Editing a nanobody against a bacterial DUF86 domain-containing protein

The target, a bacterial DUF86 domain-containing protein: MKDLLCEYYKNLVQSIQWLEKSFQRCQGIAPDSEENIEKLETFAARFSRSVDILINKFLRSLDLAELESVERRLDSVIRAEKRGFVENYEELIELKNLRNELAHEYLEELFLQKIALVEEYSKKLFQIVQRIDWYMKNSNFCE

The starting binder, a nanobody: QVQLQESGGGLVQAGGSLRLSCAASGNIRSVLGMGWYRQAPGKEREFVAAIGIFGGTFYADSVKGRFTISRDNAKNTVYLQMNSLKPEDTAVYYCASSDRGYWGQGTQVTVSS

Backbone model:
Amino acid sequence: MKDLLCEYYKNLVQSIQWLEKSFQRCQGIAPDSEENIEKLETFAARFSRSVDILINKFLRSLDLAELESVERRLDSVIRAEKRGFVENYEELIELKNLRNELAHEYLEELFLQKIALVEEYSKKLFQIVQRIDWYMKNSNFCE
Amino acid sequence: QVQLQESGGGLVQAGGSLRLSCAASGNIRSVLGMGWYRQAPGKEREFVAAIGIFGGTFYADSVKGRFTISRDNAKNTVYLQMNSLKPEDTAVYYCASSDRGYWGQGTQVTVSS
Repeated sequence: MKDLLCEYYKNLVQSIQWLEKSFQRCQGIAPDSEENIEKLETFAARFSRSVDILINKFLRSLDLAELESVERRLDSVIRAEKRGFVENYEELIELKNLRNELAHEYLEELFLQKIALVEEYSKKLFQIVQRIDWYMKNSNFCE
Repeated sequence: QVQLQESGGGLVQAGGSLRLSCAASGNIRSVLGMGWYRQAPGKEREFVAAIGIFGGTFYADSVKGRFTISRDNAKNTVYLQMNSLKPEDTAVYYCASSDRGYWGQGTQVTVSS
């Protein structure tokens, strides 16, 4: 359990480093060329990967490592608020909802309309993962 | 709540080097990654370099291989080492947080021929 938690923690940190790269590359660009659209698609994909690792892997594995119940999916995000990772667990639900919208958005025009939300929500995600990093460094899980 | 203070600007000959510093104070835990932007007279502010919350570095194509960003966490300071300077690097250089919520006042870099 602790080995898997530590693997997911490392994967989460690594995924955030890739997302930061796209966040910087996509500042101020317009979807006016194939190259820019590809950069924006990469940014959205990296955002979605980081949200998936956070919610579906890291938070769930942390609950299991602390002997918490994982029967209800809402419980893990509520515990994330109690652990201090977010001010309000609804922020995690918003991240998940945007991730799900991106996964189902096949029309380029509608996808590009959501890119501004990807930038805004990436800022929230960076803050959350920084708080997780402080939590993990003050614990004995991953020495 | 966060204050950013640049230093290290000045006049330098083409081909020379200069090191900029950005010291952060206040509620520094609210600061995500840190970066540098620059603005030449009559031009828009442009990205130069950034260092992420986990140490990843990013550079504009125009400065890759010449500029190096680094961080000293003990001093809450980010540095920009600028080598092989060119006249087109002349600008006011601004330190900023990655989310661009906090900015320094700027420091002038002038590269003469």

The site spans two helical stretches of the target, Val13 to Arg25 and Glu119 to Asp133, plus the loop residue Gln27. Residues are numbered sequentially along each chain, not by an antibody scheme. All structures and binding effects here are model predictions, and experiments might disagree. Each variant is built on and compared with the template, the best design up to that point.

Problem: Is the F58V variant predicted to be a stronger or weaker binder than the starting design?

Solution: Much stronger. In the binder's CDR2, Phe58 lies against the target's Glu20 and Lys21, whereas the smaller valine settles against Lys21, Gln24 and Arg25. New hydrogen bonds join the binder's Tyr37 to the target's Gln24 and the binder's Phe54 backbone to Glu20, and binder Leu32 reaches Lys123. Some packing by the binder's Ile53 and Phe54 is lost. Removing the ring probably lets the nanobody seat better against this helix. F58V enters the template.

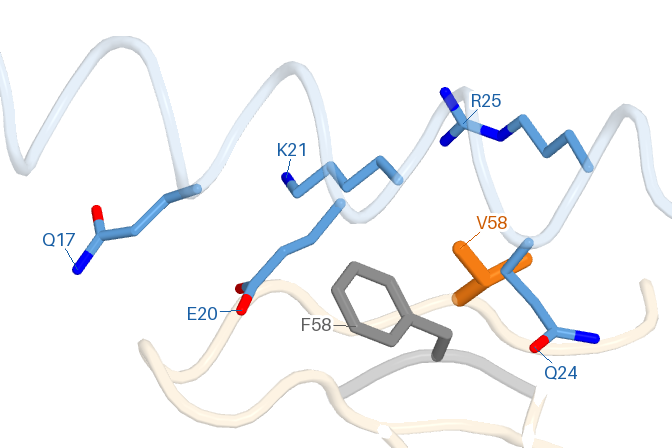
F58V beside the target's Glu20, Lys21, Gln24 and Arg25, with the old side chain gray, the new one orange and target residues blue. Throughout, dashed lines are the polar contacts of just the one model drawn; some don't hold up in repeat predictions, and the text doesn't count them.

Problem: How would you characterise the predicted effect of L32F on binding?

Solution: Favourable: binding improves. In CDR1, leucine and phenylalanine touch the same target residues, Lys123, Phe126 and Gln127, while the binder's Arg100 gains packing against the target's Gln27. The broader ring plausibly covers Phe126 and the carbon stems of its polar neighbours more fully. L32F is carried forward.

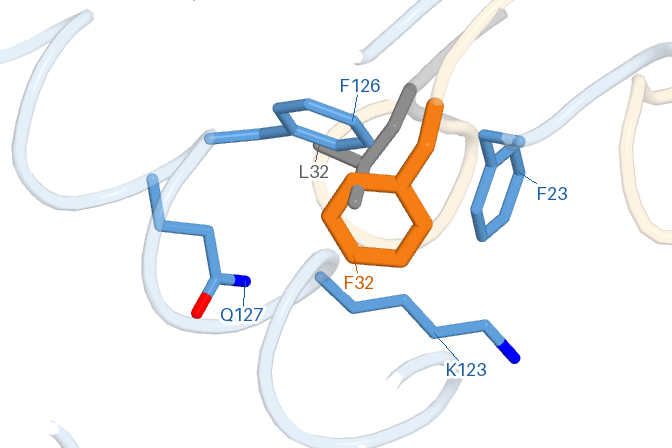
L32F with the target's Lys123, Phe126 and Gln127.

Problem: Is the F54I/D99V variant expected to bind more tightly or more loosely than the template?

Solution: Far more loosely, and with no reliable docked structure. In the template, Phe54 of CDR2 nestles among the target's Ile16, Glu20, Val129 and Gln130, and its backbone hydrogen-bonds to Gln17 and Glu20. Asp99 of CDR3 forms a salt bridge with the target's Lys123. The variant removes both the ring and the charge, so either could be responsible. The template stands.

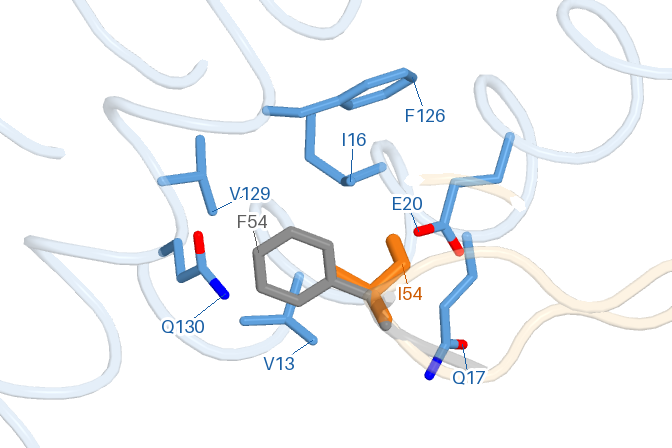
F54I, overlaid on the template's pose, among the target's Ile16, Glu20, Val129 and Gln130.

Problem: F54P would impair predicted recognition of the target. True?

Solution: True, and severely. Proline touches only the target's Val13, and the nanobody shifts. The binder's Phe32 leaves Lys123 and Gln127 for Ile16 and Glu20, and its Ala50 loses Gln24. Proline has little surface to offer, lacks a backbone NH and constrains the loop, so it probably replaces neither the packing nor the hydrogen bonding of Phe54. The edit is dropped.

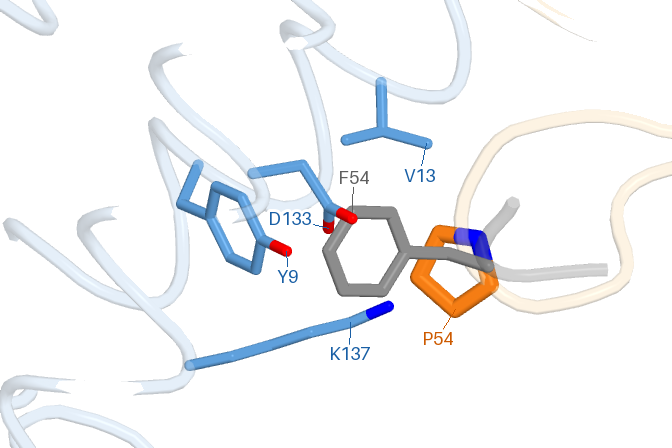
F54P near the target's Tyr9, Val13 and Asp133, with the old binder overlaid on the new pose.

Problem: Does D99I make a stronger or weaker binder in the model?

Solution: Much weaker. The model cannot place this variant with confidence. Isoleucine has no charge to pair with the target's Lys123, and added hydrophobic bulk seems a poor substitute for the salt bridge. Asp99 stays.

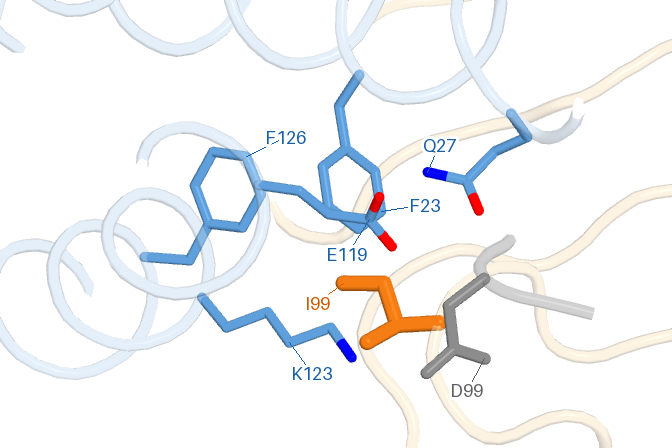
D99I, overlaid on the template's pose, near the target's Phe23, Glu119 and Lys123.

Problem: What is the computed effect of D99S on binding?

Solution: Strongly unfavourable. Serine keeps no lasting contact with the target, and other links go with the salt bridge: binder Tyr37 to target Gln24, binder Ser98 to Phe23, and binder Arg100 to Gln27. Since a small polar residue also falls short, the negative charge is probably what matters, perhaps by holding CDR3 in place. The template is unchanged.

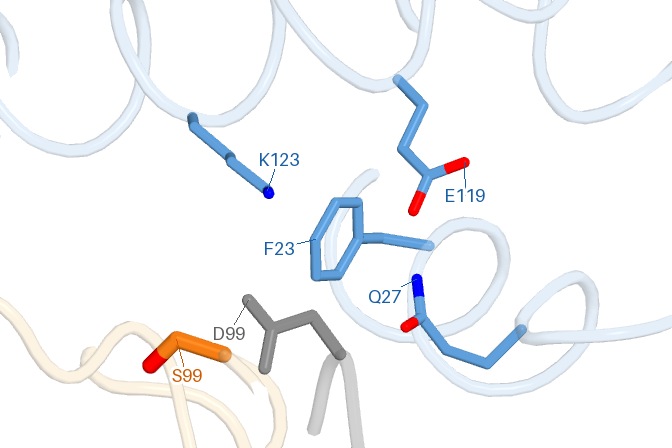
D99S with the target's Phe23, Gln27 and Lys123.

Problem: Would you expect G56D/S98T to tighten or loosen modelled binding?

Solution: It loosens it greatly. Gly56 in CDR2 makes a backbone hydrogen bond to the target's Glu20; aspartate loses that bond, rests on Gln17 and brings a like charge close to Glu20. Ser98 in CDR3 touches the target's Phe23 and hydrogen-bonds to Gln24, while threonine has only a backbone bond to Gln24. The nanobody moves, gaining CDR1 backbone bonds to the target's Gln130 but pulling its Phe32 off Lys123 and Gln127. Repulsion is a plausible cause, though the edits are not tested apart. Neither is kept.

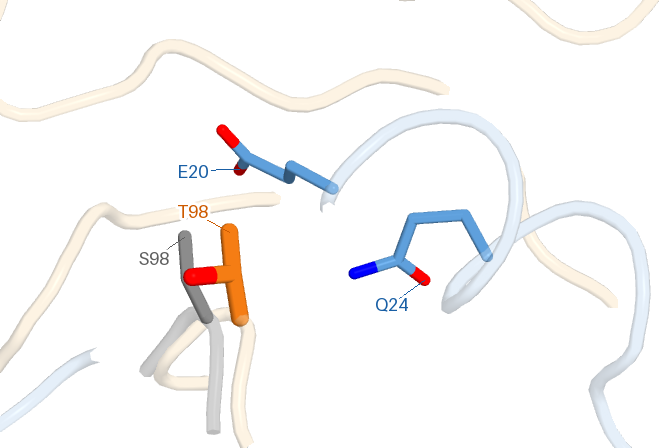
S98T near the target's Glu20 and Gln24, with the old binder overlaid on the new pose.

Problem: G52R would impair recognition in the model. True?

Solution: True, by a wide margin, and no dependable pose emerges. Gly52 in CDR2 only grazes the target's Glu20. Arginine might seem a natural partner for that acid, but there may be no room for a side chain, or the loop may need glycine's flexibility. Gly52 stays.

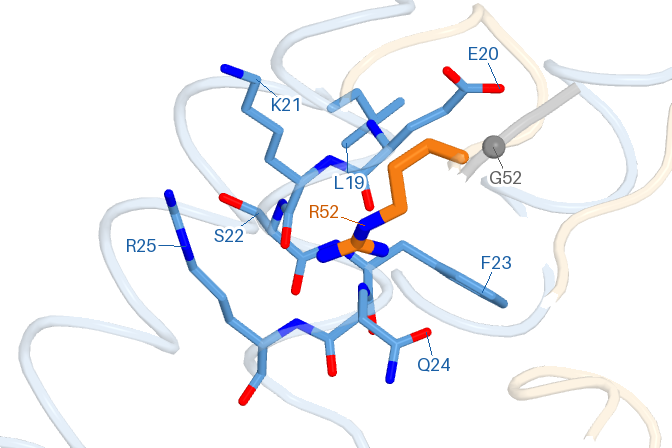
G52R, overlaid on the template's pose, beside the target's Glu20, Phe23 and Gln24.

Problem: Is the F32Q/T57Q variant predicted to be stronger or weaker than the template?

Solution: Much weaker. The binder's Gln32 still meets the target's Lys123 and Phe126 but loses Gln127. Position 57 in CDR2 merely brushes the target's Lys21, as either threonine or glutamine. The binder shifts, its Tyr37 and Phe47 letting go of Gln24 and its Val58 of Lys21. Losing the ring is the likelier cause, although this pair alone cannot establish that. Both edits are discarded.

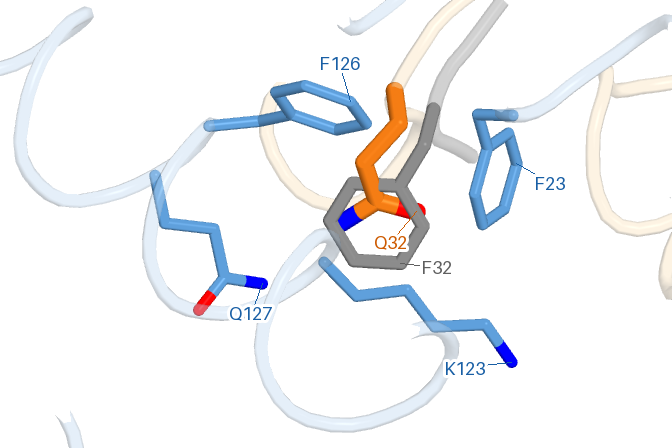
F32Q with the target's Lys123, Phe126 and Gln127.

Problem: Characterise the predicted effect of F54Q on binding.

Solution: Very unfavourable, with no trustworthy placement on the target. Glutamine could in principle make the same backbone bonds as Phe54. That points to the side chain: a flexible amide is probably ill suited to the nonpolar surface of the target's Ile16 and Val129. Phe54 stays.

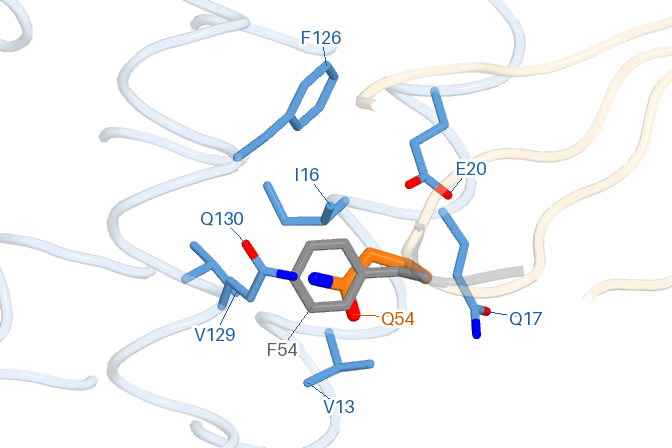
F54Q, overlaid on the template's pose, among the target's Ile16, Glu20, Val129 and Gln130.

Problem: Is F54H/T57V modelled as binding more tightly or more loosely than the template?

Solution: Much more loosely, and its position on the target is uncertain. Histidine keeps a ring at binder position 54, but a smaller and more polar one. Valine removes the hydroxyl of Thr57, which hardly reaches the target's Lys21. The other results at position 54 make histidine the main suspect, though valine cannot be cleared. The template stands.

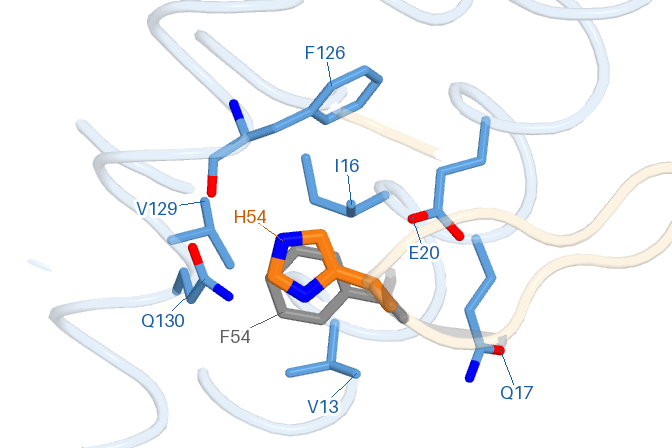
F54H, overlaid on the template's pose, among the target's Ile16, Glu20, Val129 and Gln130.

Problem: F32Q on its own would impair predicted recognition. True?

Solution: True, and heavily; the model finds no convincing pose. This edit is therefore enough for a large predicted loss without T57Q. A polar amide is presumably a poor cover for the target's Phe126. The binder keeps Phe32.

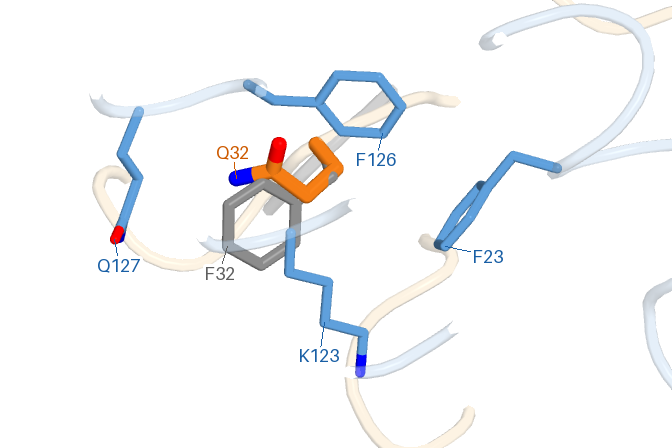
F32Q, overlaid on the template's pose, facing the target's Lys123, Phe126 and Gln127.

Problem: Is the F32M variant a stronger or weaker binder by prediction?

Solution: Weaker, though less drastically than with glutamine. Methionine holds on to the target's Phe126 and Gln127 but loses Lys123. Like the original leucine, it supplies nonpolar surface, yet apparently fits less well than a flat ring. The edit is not kept.

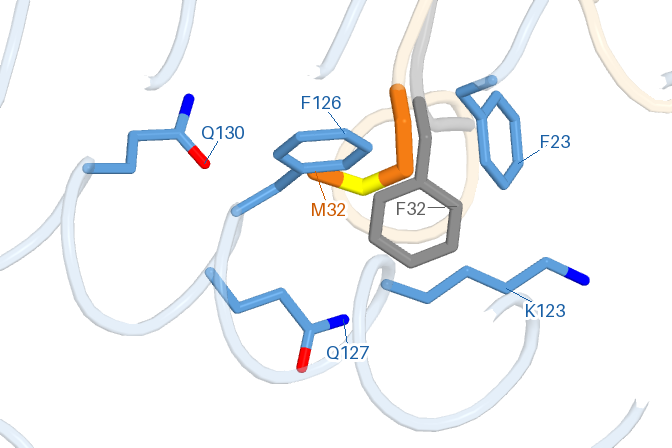
F32M with the target's Lys123, Phe126 and Gln127.

Problem: How does G52D affect computed binding?

Solution: Very unfavourably, leaving no credible docked arrangement. Aspartate would add bulk and negative charge where the binder's glycine skims the target's Glu20. Since the oppositely charged arginine also does badly, space or backbone shape is a better shared explanation than charge. Gly52 remains.

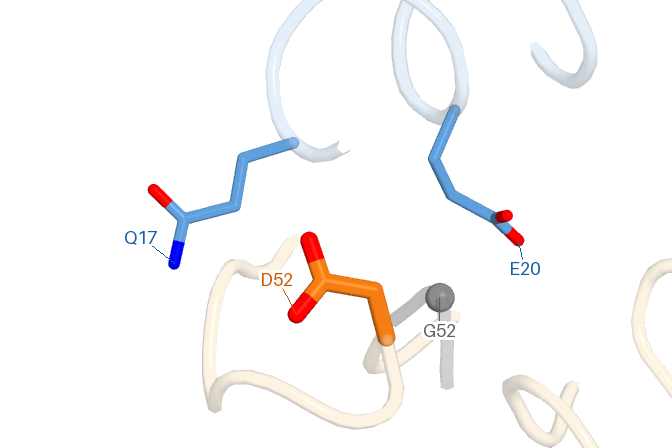
G52D near the target's Gln17 and Glu20.

Problem: Should the F32S variant bind more tightly or more loosely, according to the model?

Solution: Far more loosely, again without a reliable pose. Serine is probably too short and polar to span the target's Lys123, Phe126 and Gln127 as Phe32 does. The template is unchanged.

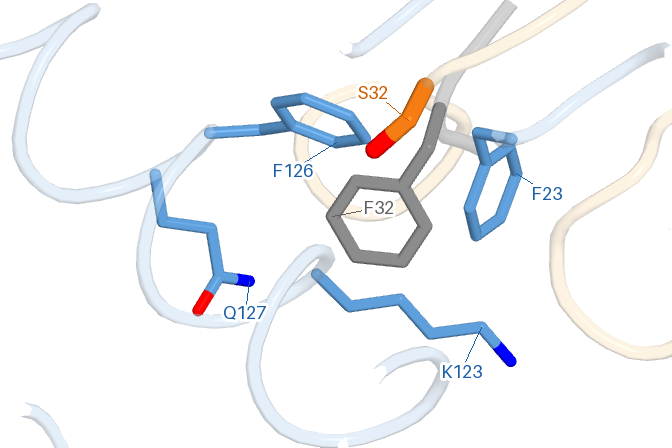
F32S, overlaid on the template's pose, facing the target's Lys123, Phe126 and Gln127.

Problem: S30D/S98N would impair predicted recognition of the target. True?

Solution: Not true; recognition is expected to improve. Position 30 in CDR1 has no persistent target contact as either serine or aspartate. The binder's Asn98 keeps the packing against the target's Phe23 but gives up serine's hydrogen bond to Gln24. These contacts do not explain the gain, and neither edit can be credited alone. Both enter the template.

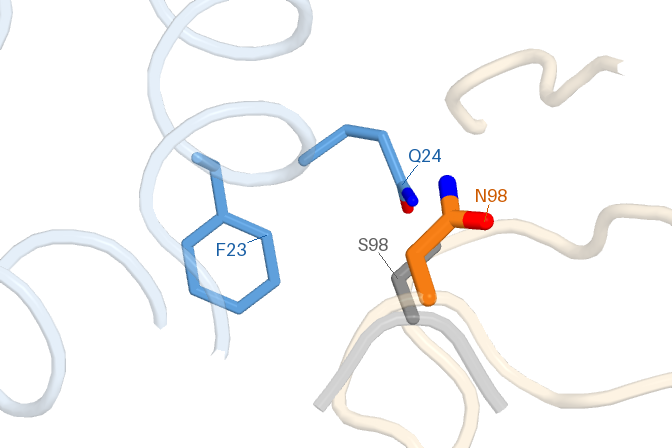
S98N with the target's Phe23 and Gln24.

The best design overall is thus S30D/L32F/F58V/S98N, predicted to bind far better than the start and modelled with a confident interface.

Its sequence: QVQLQESGGGLVQAGGSLRLSCAASGNIRDVFGMGWYRQAPGKEREFVAAIGIFGGTVYADSVKGRFTISRDNAKNTVYLQMNSLKPEDTAVYYCASNDRGYWGQGTQVTVSS

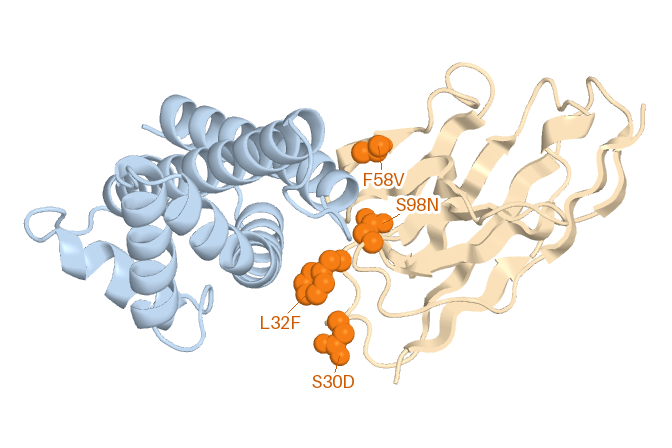
The final complex, with the target pale blue, the binder pale orange and side chains that differ from the start as orange spheres.

What does this target want from a binder? The predictions favour two phenylalanines and an acid: Phe32 over the target's Lys123, Phe126 and Gln127, Phe54 against Ile16, Glu20, Val129 and Gln130, and Asp99 paired with Lys123. They prefer compact valine to phenylalanine at binder position 58, beside the target's Lys21, Gln24 and Arg25. Backbone hydrogen bonds from binder residues 53 to 56 hold the target's Glu20, while the framework's Tyr37 and Phe47 meet Gln24. Asp30 and Asn98 are favoured as a pair, for reasons unclear.

The same predictions argue against smaller or polar residues at binder positions 32 and 54, against losing the charge at 99, and against replacing Gly52 with a charged residue of either sign. Less certainly, they warn against an acid at position 56, next to the target's Glu20.